Substitutions in an antibody Fv modelled against a Bacillus DUF3219 family protein

The starting design was an antibody Fv set against the strands and an adjoining helix of its target, a DUF3219 family protein from Bacillus. All structures and binding effects described here were computed, and none was measured. Numbering is sequential along each chain.

Target: MELLELNGVRLKMYDCKESAGKNGRVISFILKVTSETYHDIAVLLYEKTFEIKVPKRGLDFRGKITNYYTSVTNLYNKDETGDFFVEMTEI

Starting design: VH: QVQLQQSGAELMKPGASVKISCKATGYRLTDGDFAWVKQRPGHGLEWIGEIFISDGETNYNEKFKGKATFTADTSSNTAYMQLSSLTSEDSAVYYCARLDDLLLLMDYWGQGTTLTVSS VL: DIQMTQTTSSLSASLGDRVTISCRASQDISRNLNWYQQKPDGTVKLLIYYKNRLYSGVPSRFSGSGSGTDYSLTISNLEQEDIATYFCQQERGFRATFGGGTKLEIK

Here is the predicted structure of the unmutated complex.
Amino acid sequence: MELLELNGVRLKMYDCKESAGKNGRVISFILKVTSETYHDIAVLLYEKTFEIKVPKRGLDFRGKITNYYTSVTNLYNKDETGDFFVEMTEI
Amino acid sequence: QVQLQQSGAELMKPGASVKISCKATGYRLTDGDFAWVKQRPGHGLEWIGEIFISDGETNYNEKFKGKATFTADTSSNTAYMQLSSLTSEDSAVYYCARLDDLLLLMDYWGQGTTLTVSS
Amino acid sequence: DIQMTQTTSSLSASLGDRVTISCRASQDISRNLNWYQQKPDGTVKLLIYYKNRLYSGVPSRFSGSGSGTDYSLTISNLEQEDIATYFCQQERGFRATFGGGTKLEIK
């Protein structure tokens, strides 16, 4: 588990991986959402660009989403959790 | 129903140490994290820091490094804050608060623990 | 650290009134702004997060607004149980700071 900040929003993320892409840094991570937090995260991830900070790794850069999917088929049930996989690439 | 029950008021002498407890009920300690907040009359609220229960990582406000130490005991479902080398500046009400699992919001607060440090 | 300023330390209003409590950050906090209510008995509750999101179970007469460095909490149709001190708080840069509080009294 590591701390992440996206556009001022502080989050717990899991399975953070860094790599180099064609145009700069690439970061991927998992956000674990519930039916109660899904809307806040979905709205956040609709933004075009992101100020990305990961203090444990010394990361502070701007990026955009280059890949995104969920591992849960139904997020409308109250007690279910889901994984949001997110990949962001530096711009 | 989530509740945080803190230990009772403490009267301490300068130079001593004190350990404040924060017992969680209505959820497992491992399902959330904790923050600690200090409130002195006329000084508002000060964030002391936070502990992440899953890995034991801590994040202290620089002002409280060396003063405050956070621990947790998952078997008793209780978080702790120890304050060392007490001075009159440490006289305050101290709150624990649960941090929401994803958003890290201080969504549930304990009732507060009053600490008085006097000679 | 980012300093949070609530310039109004106390405020008196009548039942049924609409009140607005202001909060200013020393630099842009990009919606990372929460509001808390502290009752006279010391009980603290989260009201608003991400500047304008109402926490579960909080009455809809509470609302938040703002952007950049300037934020506000609005309480419409003031009720007796709204007697409290209200704090803004930010946690950008993973270091939380609070405003000094605004004490609300019903006259």
């Amino acid at each position: 588990m590591e701390l992440l900040e996206l556009n001022g929003v502080r989050l717990k993320m899991y399975d953070c991986k860094e790599s180099a892409g064609k145009n700069g840094r690439v970061i991927s991570f998992i956000l674990k959402v519930t039916s109660e937090t899904y809307h806040d995260i979905a709205v956040l991830l609709y933004e075009k660009t992101f100020e990305i900070k990961v203090p444990k790794r010394g990361l502070d850069f701007r990026g955009k989403i280059t890949n995104y999917y969920t591992s849960v088929t139904n997020l409308y049930n109250k007690d279910e959790t889901g994984d949001f996989f997110v990949e962001m690439t530096e711009i | 129903q989530v509740q945080l029950q803190q230990s009772g008021a403490e009267l301490m002498k300068p130079g001593a140490s004190v350990k404040i407890s924060c017992k969680a009920t209505g959820y497992r300690l491992t399902d959330g994290d904790f923050a600690w907040v200090k409130q002195r009359p006329g000084h508002g609220l000060e964030w002391i820091g936070e502990i992440f229960i899953s890995d034991g990582e801590t994040n202290y406000n620089e002002k409280f490094k060396g003063k405050a130490t956070f621990t947790a005991d998952t078997s008793s479902n209780t978080a702790y804050m120890q304050l060392s080398s007490l001075t009159s500046e440490d006289s305050a009400v101290y709150y624990c608060a649960r941090l929401d699992d994803l958003l890290l919001l201080m969504d549930y607060w304990g009732q507060g623990t009053t600490l008085t440090v006097s000679s | 650290d980012i300093q949070m300023t609530q310039t109004t330390s106390s405020l008196s209003a009548s039942l049924g009134d609409r009140v607005t409590i202001s909060c200013r950050a020393s630099q842009d906090i990009s919606r990372n702004l929460n509001w808390y209510q502290q009752k006279p008995d010391g009980t603290v509750k989260l009201l608003i997060y991400y500047k304008n999101r109402l926490y579960s179970g909080v009455p809809s007469r509470f609302s938040g607004s703002g952007s950049g460095t300037d934020y506000s909490l609005t309480i419409s149709n003031l009720e007796q149980e709204d007697i409290a001190t209200y704090f803004c708080q930010q946690e950008r840069g993973f270091r939380a700071t609070f405003g000094g509080g605004t004490k609300l009294e019903i006259k």

Heavy-chain Asp33 and Asp101 formed salt bridges with target Lys12, while heavy-chain Glu50 and light-chain Glu91 paired with target Arg10. Heavy-chain Leu102 lay among hydrophobic strand and helix residues, and light-chain Phe94 covered a patch near the target's N-terminus. Each design was compared with the parent, the best design up to that point.

Making heavy-chain L103I+L104F lowered predicted binding. In CDR-H3, Ile103 gave up leucine's contact with target Thr37, while Phe104 spread beyond target Arg10 and Lys12 to Leu3 and Leu11. Heavy-chain Leu102 lost target Leu31, suggesting that the loop had been disturbed.

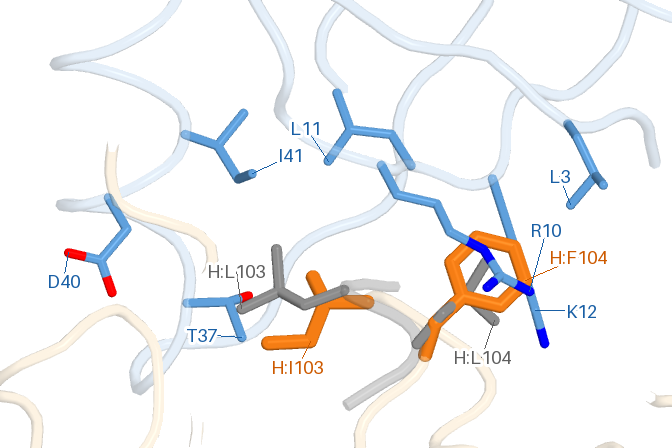
Heavy-chain L103I+L104F near target Arg10, Lys12 and Thr37, with old side chains gray, new ones orange and target residues blue. Each close-up shows one of several predicted models, with close polar atoms joined by dashes; some don't hold up in repeat predictions, and the text doesn't count them.

The design carrying light-chain N32T+Y50D was predicted to bind less readily. Thr32 still touched target Gly8 but lacked asparagine's hydrogen bond to its backbone. Asp50 scarcely reached target Val9, a nonpolar side chain probably better served by the tyrosine ring.

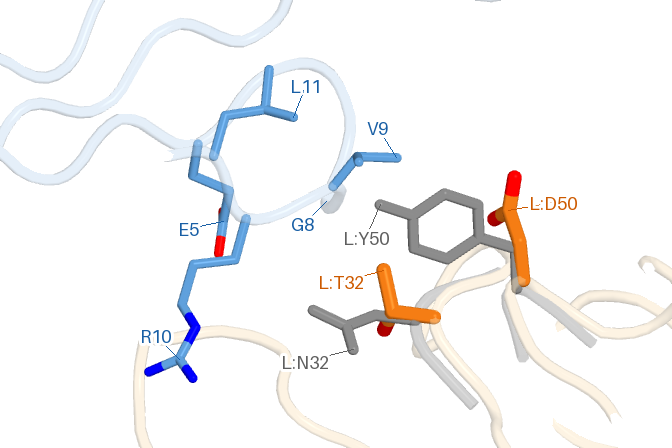
Light-chain N32T+Y50D near target Gly8 and Val9.

With heavy-chain D101W + light-chain R31N, predicted affinity fell sharply. Trp101 traded the salt bridge to target Lys12 for contact with target Lys32, Thr34 and Thr81. Asn31 kept neither arginine's pairing with target Glu47 nor its contact with Val9. The new aromatic surface apparently could not offset these losses.

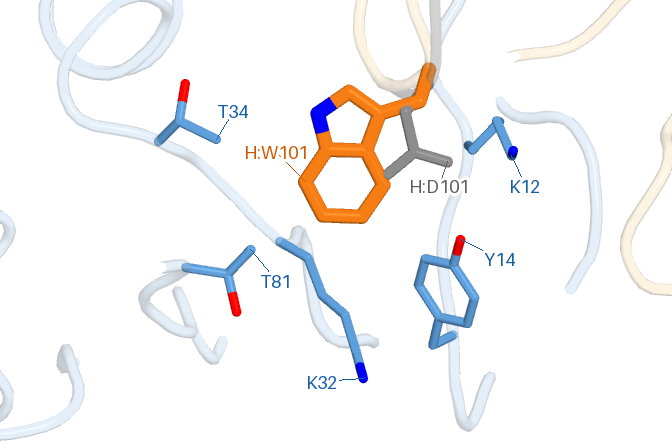
Heavy-chain D101W with target Lys12, Lys32, Thr34 and Thr81.

Once heavy-chain L104G + light-chain E91W were introduced, modelled affinity dropped. Glycine removed the side chain that had rested against target Arg10 and Lys12, and Trp91 touched Arg10 without balancing its charge. Heavy-chain Leu102 also slipped from target Leu31 and Val33.

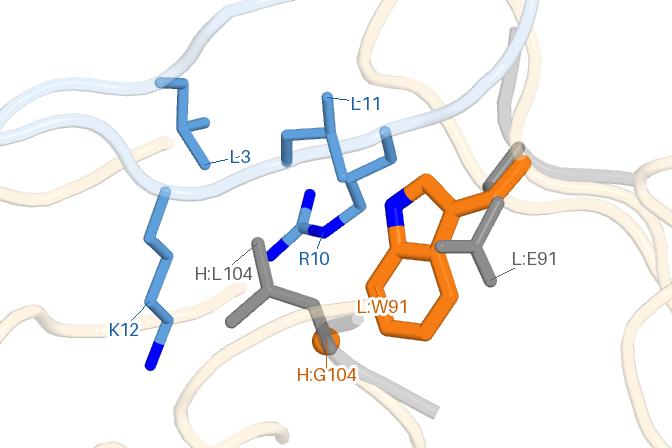
Heavy-chain L104G and light-chain E91W near target Arg10 and Lys12.

For heavy-chain L102M+L103Y, predicted binding showed no clear direction, and the parent was retained. Met102 kept target Thr37 and Ile41 but lost Leu11, Leu31, Val33 and the backbone hydrogen bond to Lys12. Tyr103 left Thr37 for Val9 and Leu11, possibly compensating.

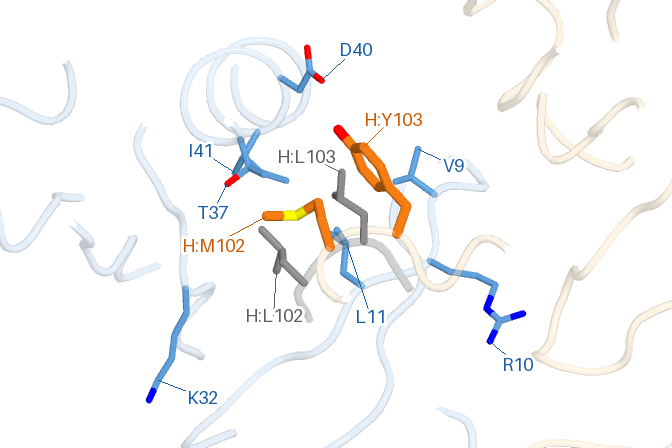
Heavy-chain L102M+L103Y near target Val9, Leu11, Thr37 and Ile41.

Against the parent, heavy-chain L103W+L104N was predicted to bind more weakly. Trp103 reached target Val9, Leu11, Asp40 and Ile41, but Asn104 no longer covered Arg10. Heavy-chain Asp101 lost its salt bridge to target Lys12, so the extra bulk may have rearranged the loop.

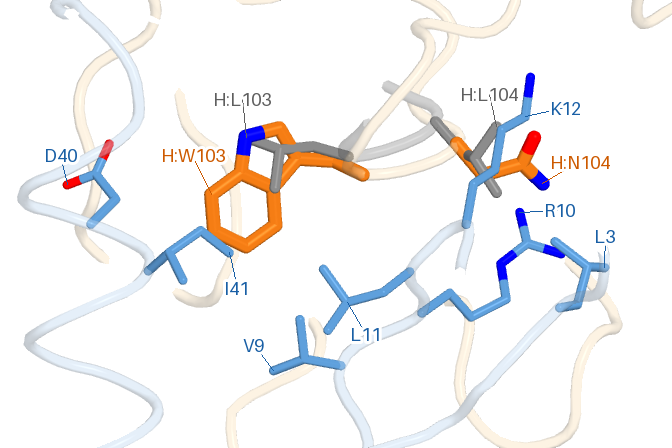
Heavy-chain L103W+L104N among target Val9, Arg10, Lys12 and Ile41.

Making heavy-chain D33W + light-chain F94W greatly reduced predicted binding. Asp33 had paired with target Lys12, and Phe94 had fitted against target Leu3, Leu4, Glu5, Arg10 and Pro55. The variant could not be placed reliably, so charge loss and crowding remained only possible explanations.

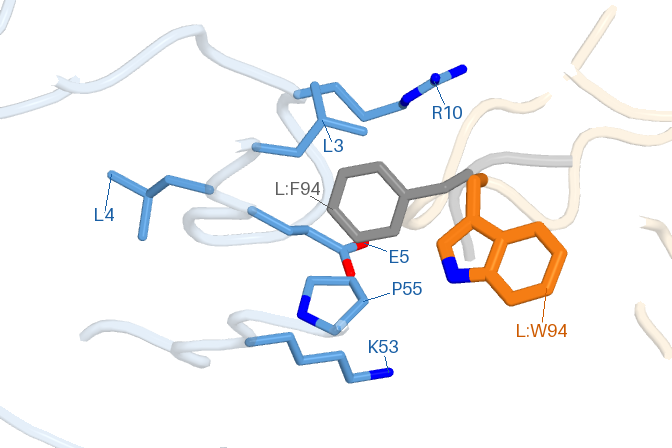
Light-chain F94W with target Leu3, Leu4, Glu5 and Pro55.

Carrying heavy-chain D55L + light-chain Y50R+G93K+F94L, the binder was expected to bind far less readily. Its pose shifted. Leu94 retained only target Arg10, Lys93 lost glycine's backbone hydrogen bond to target Glu5, and Arg50 merely grazed target Val9. Leu55 gained contact with target Met1, apparently little recompense for the missing aromatic rings.

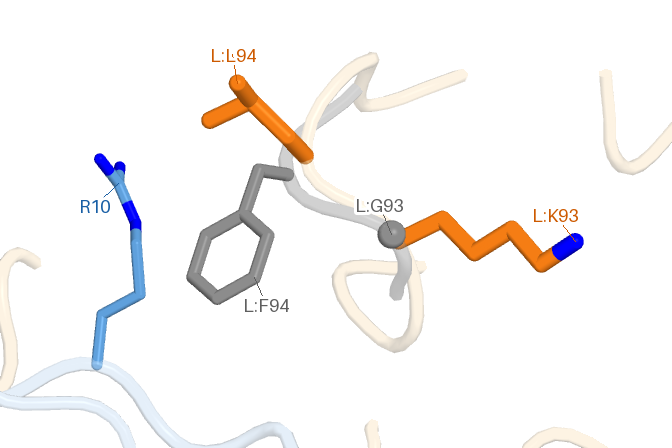
Light-chain F94L+G93K near target Arg10, with the old binder laid onto the new pose.

With heavy-chain D101N + light-chain S30R+E91D+R92M, computed affinity declined. Asn101 held target Lys12 by a hydrogen bond in place of a salt bridge, and Arg30 lay against target Asn7. Asp91 lost the pairing with target Arg10, and Met92 those with target Glu5 and Glu51. Light-chain Asn32 also lost its hydrogen bond to target Gly8, and no single cause could be isolated.

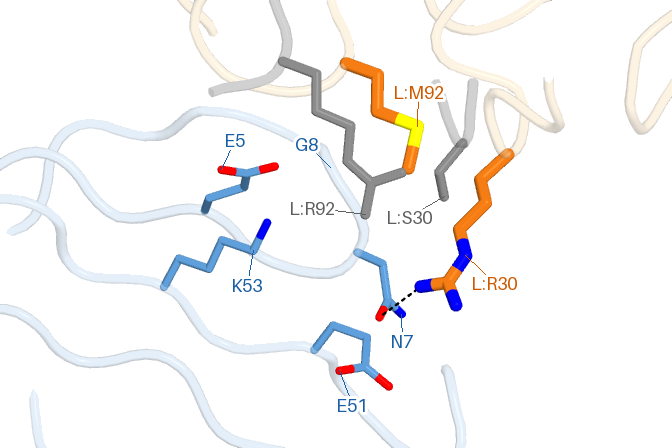
Light-chain R92M+S30R near target Glu5, Asn7, Gly8 and Glu51.

With heavy-chain F52L + light-chain F94H introduced, predicted affinity fell. Leu52 kept target Leu3 but lost Met1, and His94 touched only target Arg10. Smaller or more polar side chains seemed to cover this largely hydrophobic patch less well than the phenylalanines.

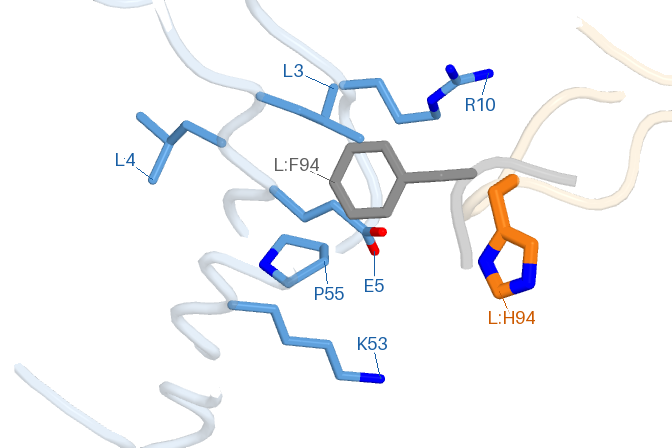
Light-chain F94H near target Leu3, Leu4, Arg10 and Pro55.

For heavy-chain F52Y+L103I, computed binding was essentially level, and the parent stood. Tyr52 preserved the ring contact with target Met1 and Leu3, while Ile103 only brushed Thr37 and its surroundings. This pointed to L104F as the likelier liability in the earlier L103I+L104F design.

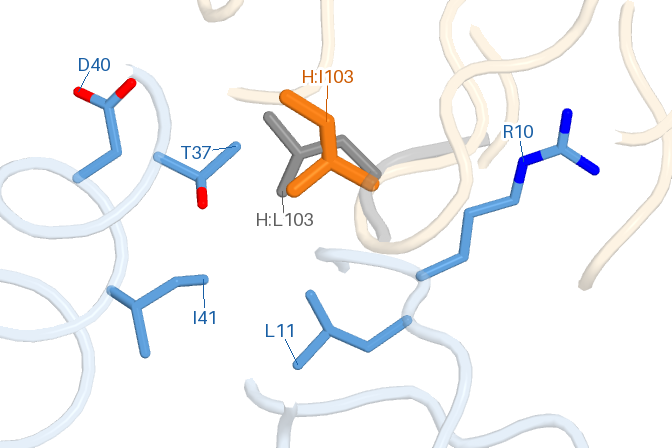
Heavy-chain L103I near target Leu11, Thr37 and Ile41.

Relative to the parent, heavy-chain S54E + light-chain S30R was predicted to bind more tightly, and it became the new parent. Ser54 had hardly touched the target, whereas Glu54 hydrogen-bonded to target Tyr14. Arg30 hydrogen-bonded to target Asn7, as serine had to its backbone, and added a salt bridge to Glu51. Both longer side chains reached new polar partners, so either could have contributed.

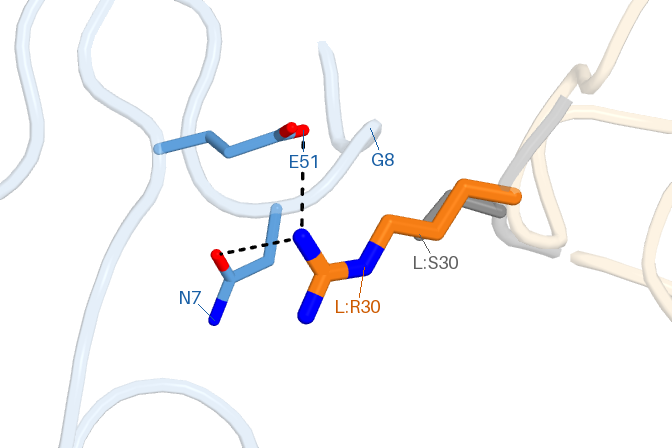
Light-chain S30R with target Asn7, Gly8 and Glu51.

Making heavy-chain L102W + light-chain E91Q lowered expected binding. Trp102 gained target Asp40 but lost Leu31, Val33 and the backbone hydrogen bond to Lys12, as though too bulky to sit where leucine had. Neutral Gln91 gave up the salt bridge to target Arg10.

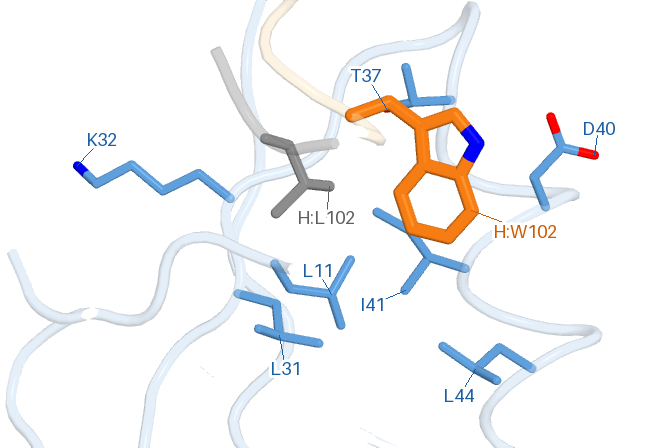
Heavy-chain L102W among target Leu11, Leu31, Asp40 and Ile41.

The design bearing light-chain Y55Q+R92M was predicted to bind much as before and was not carried forward. Position 55 made no lasting contact in either form. Met92 still touched target Gly8; it lost arginine's salt bridges to target Glu5 and Glu51 but also removed a positive charge near target Lys53, effects that may have cancelled.

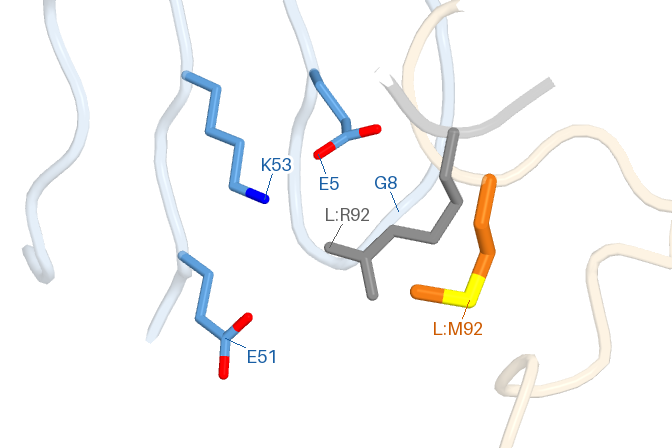
Light-chain R92M near target Glu5, Glu51 and Lys53.

With light-chain N32T+G93N, predicted affinity rose, and both substitutions were kept. Thr32 exchanged the hydrogen bond to target Gly8 for close contact with Gly8 and Val9. Gly93 had only skimmed target Glu5 in this parent, whereas Asn93 made a backbone hydrogen bond to it and also bonded to target Lys53. N32T had fared differently beside Y50D, which suggested that its partner substitution or the background mattered.

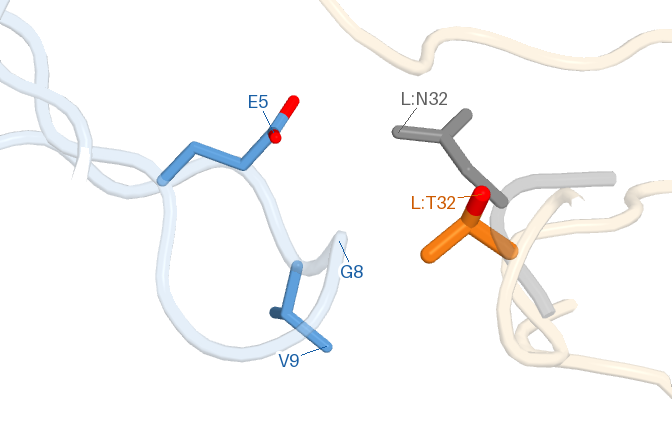
Light-chain N32T with target Glu5, Gly8 and Val9.

After heavy-chain D33N+D55E+D100M+L102Y was introduced, modelled affinity fell steeply. No dependable pose emerged. Asp55 and Asp100 had been marginal to the interface, so suspicion rested on removing the charge facing target Lys12 and enlarging the closely surrounded Leu102.

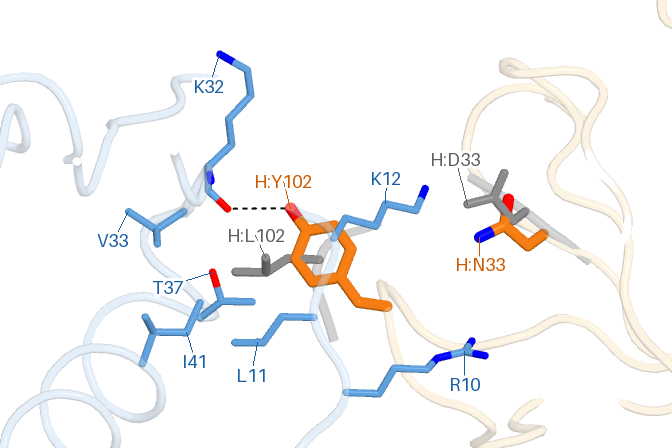
Heavy-chain L102Y+D33N near target Leu11, Lys12, Val33 and Ile41.

For heavy-chain E57D+D101N + light-chain E91D+R92M, the predicted direction was upward, and this design became the parent. Asp57 preserved the salt bridge to target Lys56, and Asn101 hydrogen-bonded to target Lys12. Asp91 had little contact with target Arg10, but neither had Glu91 in this parent. Met92 gave up target Glu51, still paired with light-chain Arg30, and removed the like charge near target Lys53. D101N, E91D and R92M had also appeared together in a design predicted to be weaker, so context probably mattered; the contacts did not fully explain the gain.

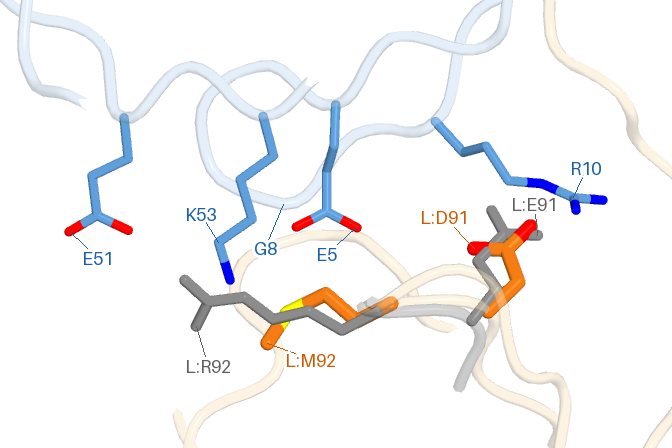
Light-chain R92M+E91D near target Gly8, Arg10, Glu51 and Lys53.

Compared with the parent, heavy-chain F52I + light-chain F94E was predicted to bind far more weakly. Ile52 still touched target Met1 and Leu3. Glu94, however, abandoned target Leu3, Leu4, Lys53 and Pro55 and placed a negative charge beside Glu5, making it the likelier cause.

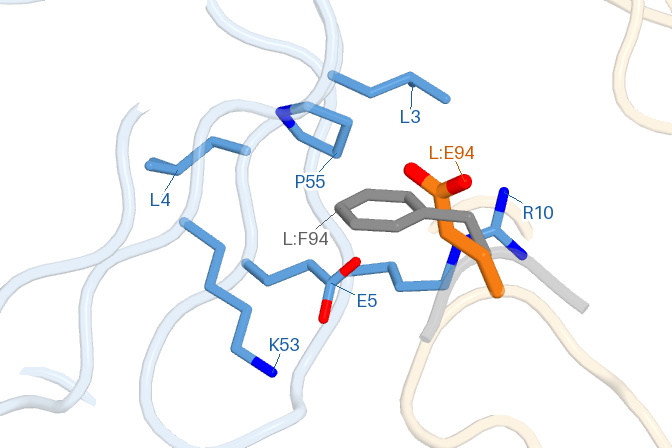
Light-chain F94E near target Leu3, Leu4, Glu5 and Pro55.

The best design overall carried heavy-chain S54E+E57D+D101N and light-chain S30R+N32T+E91D+R92M+G93N. Its interface was confidently modelled, and its predicted binding was far better than at the start.

Final design: VH: QVQLQQSGAELMKPGASVKISCKATGYRLTDGDFAWVKQRPGHGLEWIGEIFIEDGDTNYNEKFKGKATFTADTSSNTAYMQLSSLTSEDSAVYYCARLDNLLLLMDYWGQGTTLTVSS VL: DIQMTQTTSSLSASLGDRVTISCRASQDIRRTLNWYQQKPDGTVKLLIYYKNRLYSGVPSRFSGSGSGTDYSLTISNLEQEDIATYFCQQDMNFRATFGGGTKLEIK

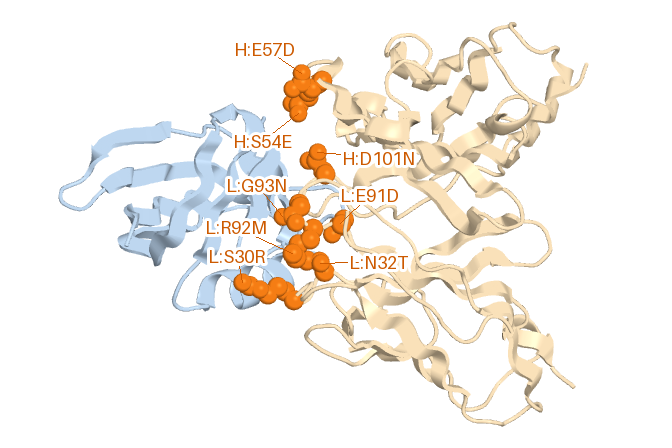
The final complex, with the target pale blue, the binder pale orange and side chains differing from the start as orange spheres.

Although substitutions were never tested singly, the predictions favored a hydrophobic centre that fitted without crowding. This meant leucine at heavy-chain 102 against target Leu11, Leu31, Val33 and Ile41, leucine at heavy-chain 104 over target Arg10 and Lys12, and phenylalanine at light-chain 94 against target Leu3, Leu4 and Pro55. Rings at heavy-chain 52 and light-chain 50 suited target Met1 and Leu3, and Val9, respectively.

Around this centre, the predictions favored complementary charges: heavy-chain Asp33, Glu50 and Asp57 facing target Lys12, Arg10 and Lys56, and light-chain Arg30, Arg31 and Arg53 facing target Glu51, Glu47 and Asp40. Heavy-chain Glu54 and light-chain Asn93 added hydrogen bonds to target Tyr14 and Lys53, while the charges at heavy-chain 101 and light-chain 92 appeared dispensable. Predicted binding suffered in every design that replaced heavy-chain Asp33, heavy-chain Leu104 or light-chain Phe94, or that put an aromatic residue at heavy-chain 101 or 102.